# Fitting a minibinder to a Tox-REase-5 domain

This site on a Tox-REase-5 domain-containing protein from Burkholderiaceae poses a mixed chemical problem: an exposed strand offers backbone hydrogen bonds, while oily side chains sit beside polar loops.

Target sequence: MGPVNHSMPQLSAQYQQYVTGFPRGMEWIYMNKDFDGFQSSQCLLQEAKANYEFFFENNGKPNFMFLRGKGPKNHGKVKNRPAYERTRDQARGQSDIVRSSPPAKLNWYFMQLKFYTWATAEFAENGYAITMQFKPMNINQRVLR

Starting minibinder, 76 residues: MKFEDLNKLPFKSIEEFEKLSKKEIDELKKKYKIKKITPFIDSSSGHPALSIIDKDGNLYLIFKVYGLVFSGRKKK

This is the structural model for those sequences.
């Protein structure tokens, strides 16, 4: 019973649907940036993050896979951007757009506590205009695979 | 129709859509393989929106909320 299936696309799509209420396969764009959801009644853009447990150690620190990636196995380095860089770039890009677009708002939702805790500190330090929410999903989602 | 084609449309709101002639709309439907374009008011928020269904059944949404334009697409 290994943890090899933590990054399954089904779980991520299910969590996105759980967070946003939209059917699977729905995506949103504002100012050429992608978002997982949009709630028109609140002018609220949404981003859902699942499947990040294996990027963090038991003590809550991010591991080298999150910070540095798995390393280049091929000679094309561009393909191995670390999850940290992708998360930072996504957060900064979305924050810049939303900060300049009142009354638009942006929430990020995290399935796992460790990622939520790390991101909350990181995003506060960088001053991103993102409201962070820990929103776990039922254990049954892991079984449904 | 591709999601990137949505940016190529000459309208982003009901107001801009209503300025198009029937001939212009028919040409756009043919060019982008659009089946139906339906303006509506989102009942939950009261904000105006456009619904576009292409001939393959993909759904696209364009919302204008406080002067900001948000676009959505449902993948097959």
């Amino acid at each position: 019973m290994g943890p090899v299936n933590h990054s399954m696309p089904q779980l991520s799509a299910q969590y996105q649907q759980y967070v946003t209420g939209f059917p699977r396969g729905m995506e949103w764009i504002y100012m050429n940036k992608d978002f997982d959801g949009f709630q028109s009644s609140q002018c609220l853009l949404q981003e859902a993050k699942a499947n990040y447990e294996f990027f963090f150690e038991n003590n809550g620190k991010p591991n080298f896979m999150f910070l540095r990636g798995k390393g280049p196995k091929n000679h094309g380095k561009v393909k191995n951007r670390p999850a940290y860089e992708r998360t930072r770039d996504q957060a900064r890009g979305q924050s810049d757009i939303v900060r300049s677009s009142p009354p638009a708002k942006l929430n990020w939702y995290f399935m796992q506590l460790k990622f939520y805790t790390w991101a909350t500190a990181e995003f506060a330090e960088n001053g991103y205009a993102i409201t962070m929410q820990f929103k776990p999903m039922n254990i049954n989602q892991r079984v449904l695979r | 129709m591709k999601f990137e084609d949505l940016n190529k449309l000459p309208f982003k709101s009901i107001e801009e859509f209503e300025k198009l002639s029937k001939k212009e709309i028919d040409e756009l439907k043919k060019k982008y393989k659009i089946k139906k374009i339906t303006p509506f008011i989102d009942s939950s928020s009261g904000h105006p929106a456009l619904s576009i269904i292409d001939k393959d059944g993909n759904l696209y949404l364009i919302f204008k909320v406080y002067g900001l334009v948000f676009s959505g697409r449902k993948k097959k």

All structures and outcomes here are computed predictions, untested by experiment. Each round makes replacements in the parent, the best binder so far. Target residues are identified as such; all others are the binder's.

## Round 1: What do Phe70Trp and Gly72Lys do?

The pair is predicted to be strongly deleterious. In the parent's fourth strand, Phe70 nestles against target Tyr30, Phe38, Cys43 and Leu45, while Gly72 grazes target Met26, Glu27 and Trp28. The variant cannot be placed reliably. Crowding is plausible, but either enlargement could be responsible.

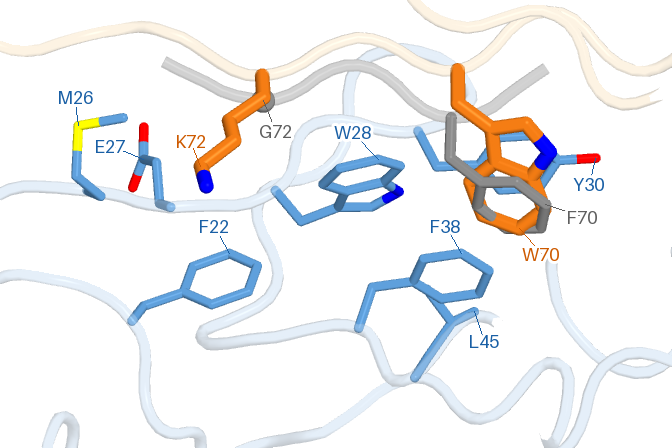
Phe70Trp and Gly72Lys near target Trp28, Tyr30 and Phe38, with old side chains gray, new ones orange and target residues blue. Dashes in these pictures mark polar contacts in a single prediction; the text follows the consensus of the predictions, so the two can differ.

## Round 2: How does Phe63Tyr fare?

It is predicted to boost binding and is carried forward. This third-strand ring still rests against target Trp28, Phe38 and Ser40. Elsewhere, Lys74 gains contact with target Met26, and Asp42 loses its hydrogen bond to target Ser40. The added hydroxyl may suit the patch's polar rim, though no new hydrogen bond appears.

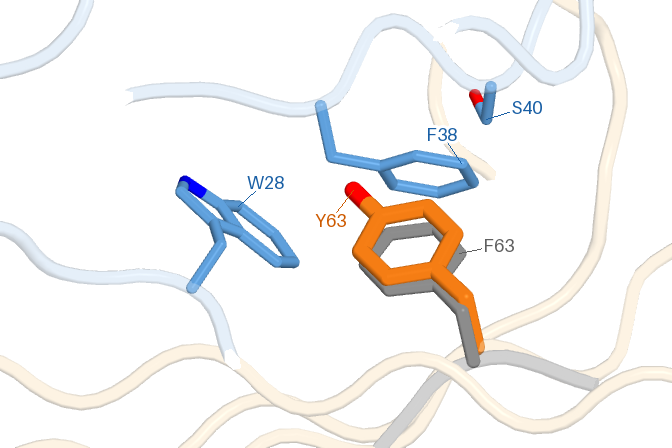
Phe63Tyr beside target Trp28, Phe38 and Ser40.

## Round 3: What follows from Leu61Phe and Gly72Met?

The variant is predicted to bind far more weakly. Third-strand Leu61 touches target Met26 and Trp28, whereas Phe61 finds no stable contact. Met72 now reaches both, plus target Phe22. Despite gains elsewhere, Tyr63 leaves target Phe38 and Ser45 loses its packing, suggesting that added bulk shifts the interface.

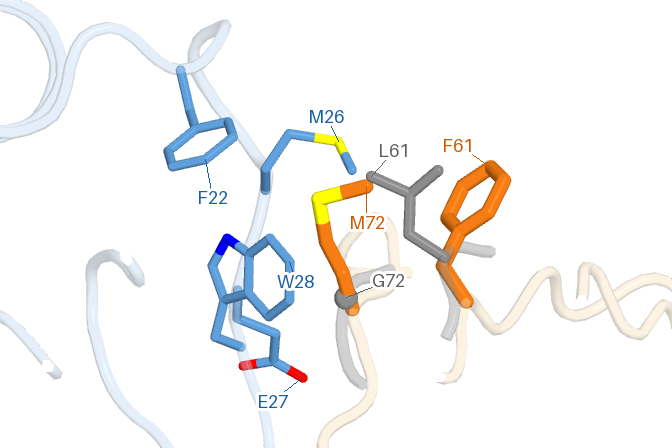
Leu61Phe and Gly72Met near target Phe22, Met26 and Trp28.

## Round 4: What does Phe3Leu change?

It is predicted to be neutral, so the parent stays. Either side chain on the first helix meets target Ile29, suggesting that a ring is unnecessary here. Asp42 regains its hydrogen bond to target Ser40 without evident benefit.

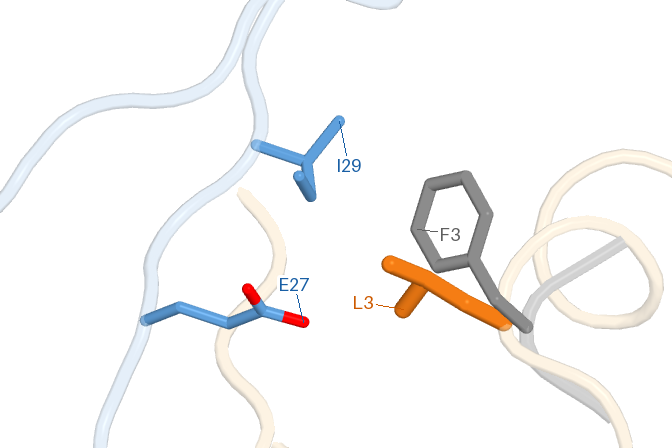
Phe3Leu beside target Glu27 and Ile29.

## Round 5: What happens with Tyr63His?

Predicted binding diminishes sharply. Tyrosine lies against target Trp28, Phe38 and Ser40, but histidine leaves the binder's position uncertain. Its smaller, more polar ring probably covers those aromatics poorly.

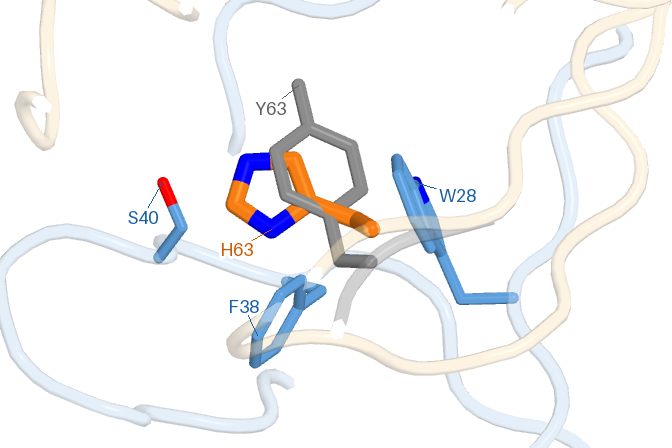
Tyr63His, overlaid on the parent's pose, near target Trp28, Phe38 and Ser40.

## Round 6: How do Tyr66Met and Phe70Val fare?

This design is predicted to bind worse. In the loop, Met66 keeps tyrosine's contact with target Pro103 but loses target Cys43. Val70 retains target Tyr30 and Phe38 and adds target Trp28, yet misses target Cys43 and Leu45. Val65 and Leu68 also lose contacts. Thinner packing may explain the result, with neither replacement isolated.

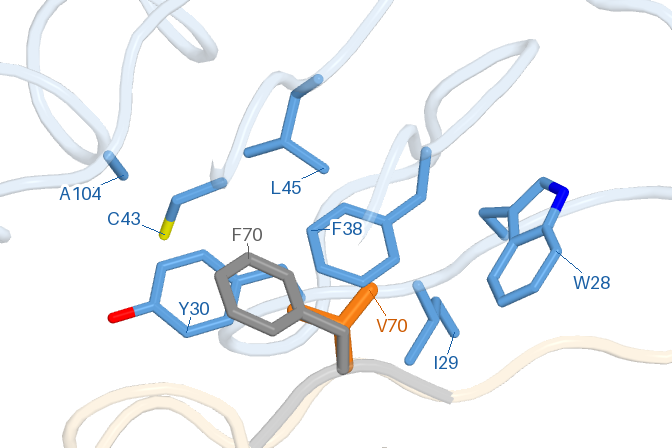
Phe70Val among target Tyr30, Phe38, Cys43 and Leu45.

## Round 7: What comes of His47Asn and Phe70Leu?

Together they are predicted to diminish binding greatly, and no dependable complex emerges. The parent's second-strand His47 leans on target Ser40, while Phe70 fills the hydrophobic patch around target Tyr30. Losing either ring could loosen the fit.

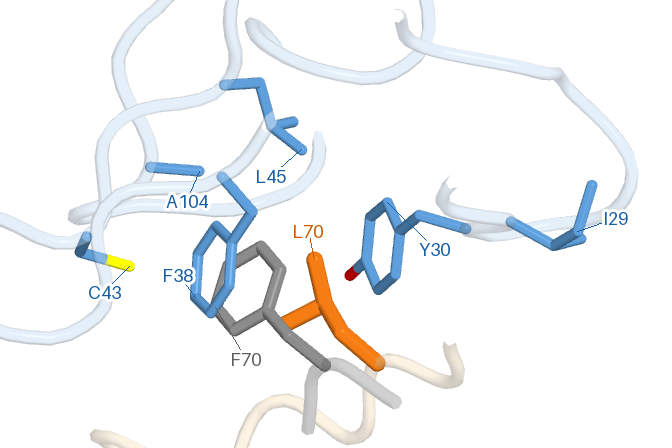
Phe70Leu near target Tyr30, Phe38, Cys43 and Leu45.

## Round 8: What about Tyr63Met with Phe70Leu?

Much weaker binding is predicted, with no trustworthy arrangement of the chains. Both original rings touch target Phe38. Their replacements are hydrophobic too, which suggests that shape matters as well as oiliness, at one position or both.

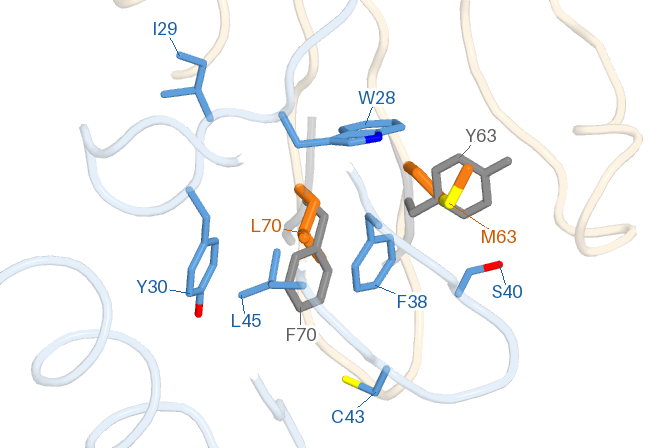
Tyr63Met and Phe70Leu around target Trp28, Tyr30 and Phe38.

## Round 9: What do Phe3Leu and Ser71Ile do together?

The combination is predicted to be beneficial and becomes the parent. Leu3 still touches target Ile29, and fourth-strand Ile71 keeps serine's backbone hydrogen bond to that residue. Asp42 again bonds to target Ser40. Since Phe3Leu alone is neutral, Ser71Ile appears to make the difference, possibly in concert with Leu3. Isoleucine's preference for strands may steady the pairing.

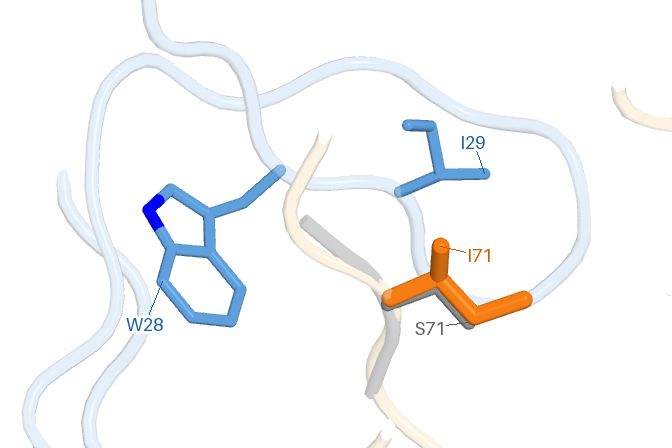
Ser71Ile beside target Trp28 and Ile29.

## Round 10: What is the effect of Leu6Val and Lys22Asp?

The variant is predicted to bind more tightly, and both replacements are kept. These positions, in the first and third helices, make no lasting target contact before or after, so the contacts leave the gain unexplained.

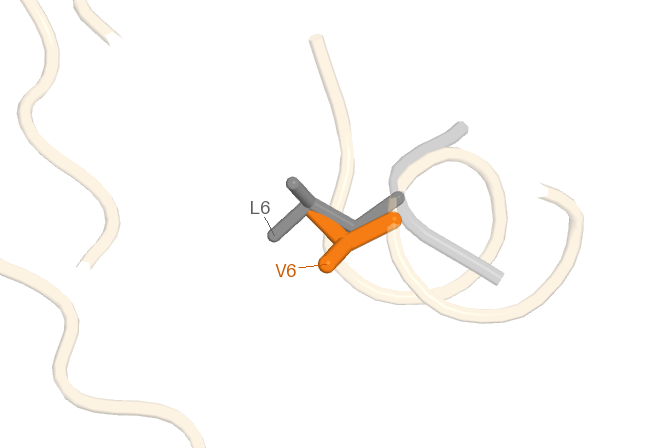
Leu6Val, with no target residue near enough to show.

## Round 11: How do Ser45Asn and Arg73Asn fare?

They are predicted to be highly deleterious, leaving the binding geometry unresolved. In the parent, loop residue Ser45 hydrogen-bonds to target Ser40, and fourth-strand Arg73 forms a backbone hydrogen bond and a salt bridge with target Glu27. Crowding at 45 or lost charge at 73 might contribute.

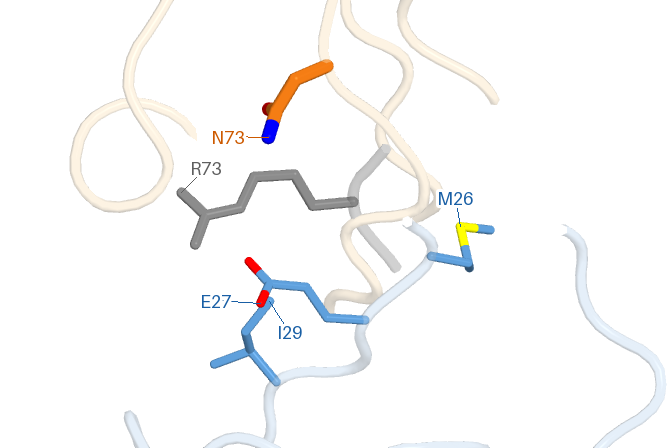
Arg73Asn, overlaid on the parent's pose, near target Met26, Glu27 and Ile29.

## Round 12: What follows from Asp42Ser and Lys74Glu?

This pair is predicted to bind far worse and has no reliable placement. First-strand Asp42 hydrogen-bonds to target Ser40 in the parent, and Lys74 lies against target Met26. Serine may fall short, or glutamate may be repelled by target Glu27.

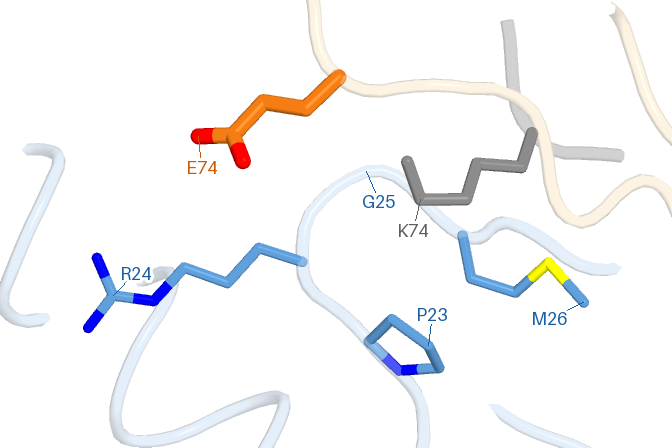
Lys74Glu, overlaid on the parent's pose, near target Pro23, Arg24 and Met26.

## Round 13: What happens with Leu61Gly and Phe70Tyr?

Predicted binding drops steeply, and the complex becomes uncertain. Glycine removes the side chain that covers target Trp28, while tyrosine brings a hydroxyl toward the hydrophobic patch around target Leu45. Either could be costly.

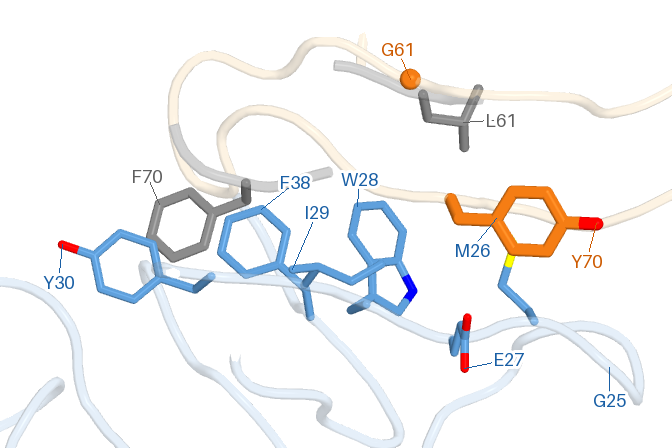
Leu61Gly and Phe70Tyr, overlaid on the parent's pose, near target Trp28, Tyr30 and Phe38.

## Round 14: What do Gly72Arg and Lys74Asn change?

They are predicted to diminish binding. Arg72 presses against target Phe22, Met26 and Trp28, where glycine makes little contact, but Asn74 only brushes target Gly25 and Met26. Although other contacts form, Asp42's bond and Ser45's packing at target Ser40 disappear. As in round 3, bulk at 72 may tilt the binder.

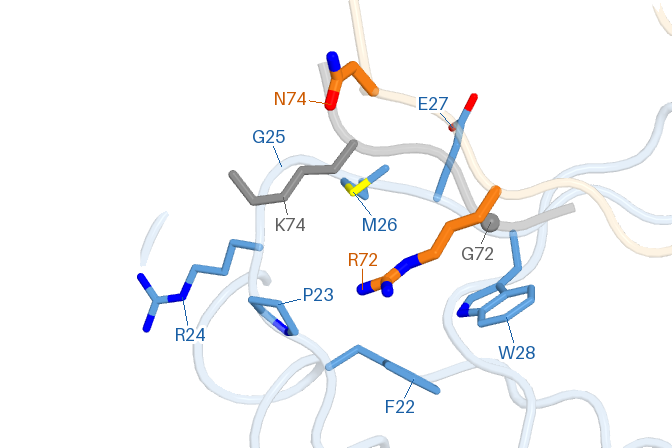
Gly72Arg and Lys74Asn near target Phe22, Gly25, Met26 and Trp28.

## Round 15: What comes of Val69Phe and Arg73Leu?

Predicted binding is about unchanged, and the parent stays. Fourth-strand position 69 only skims the target with either side chain. Leu73 loses the salt bridge to target Glu27, but keeps the backbone bond and adds packing against target Ile29. The charge thus seems dispensable here, perhaps because packing compensates.

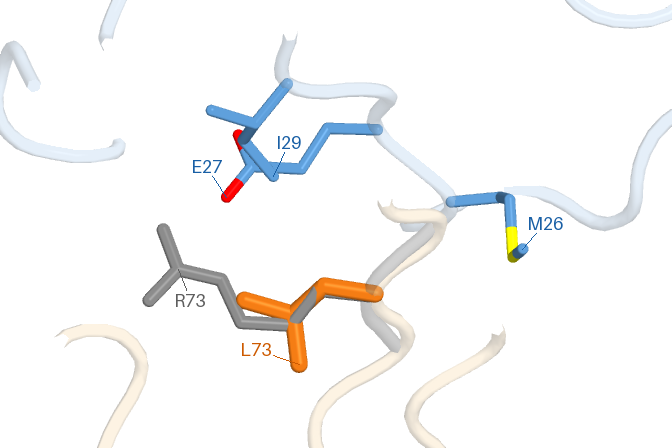
Arg73Leu beside target Met26, Glu27 and Ile29.

## Round 16: How do Leu68Lys and Lys76Gln fare?

The pair is predicted to be neutral and is not kept. Like leucine, fourth-strand Lys68 touches target Tyr30 and Ser101, and it adds a hydrogen bond to the backbone of target Pro102. Its long carbon chain may stand in for leucine. Terminal position 76 has no persistent contact either way.

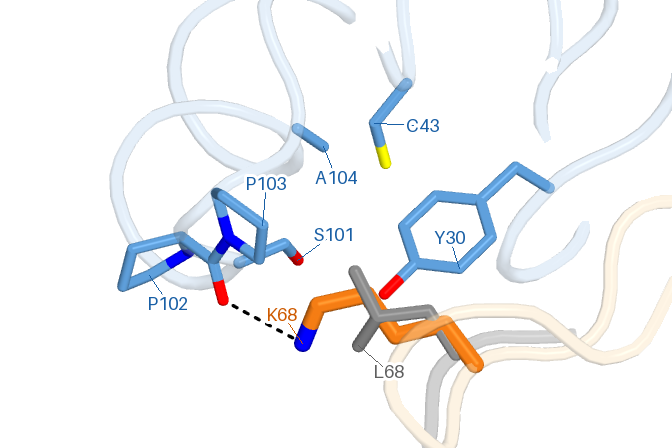
Leu68Lys near target Tyr30, Ser101 and Pro102.

## The design with Phe3Leu, Leu6Val, Lys22Asp, Phe63Tyr and Ser71Ile

The best design carries these replacements, has a confidently modelled interface and is predicted to bind far better than the start.

Final sequence: MKLEDVNKLPFKSIEEFEKLSDKEIDELKKKYKIKKITPFIDSSSGHPALSIIDKDGNLYLIYKVYGLVFIGRKKK

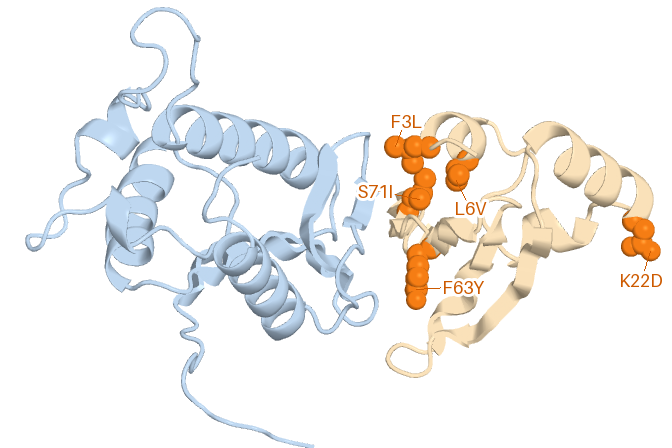
The final complex, with the target pale blue, the binder pale orange and side chains that differ from the start as orange spheres.

## What this target wants

The predictions favor a binder strand paired with target Glu27 and Ile29 through the backbones of positions 73 and 71, with isoleucine preferred to serine at 71. Alongside it, they favor Tyr63 over target Trp28 and Phe38, Phe70 among target Tyr30, Phe38, Cys43 and Leu45, and Leu61 against target Trp28. Tyr66 covers target Cys43 and Pro103, polar Asp42, Ser45 and His47 surround target Ser40, and Lys74 meets target Met26. Positions 3, 68 and 73 tolerate alternatives that preserve their packing.

The predictions argue against histidine at 63. They also discourage replacing Phe70 or Leu61, or enlarging Gly72, although that evidence comes only from paired replacements. Extra contacts alone do not ensure better predicted binding, especially when existing ones are lost.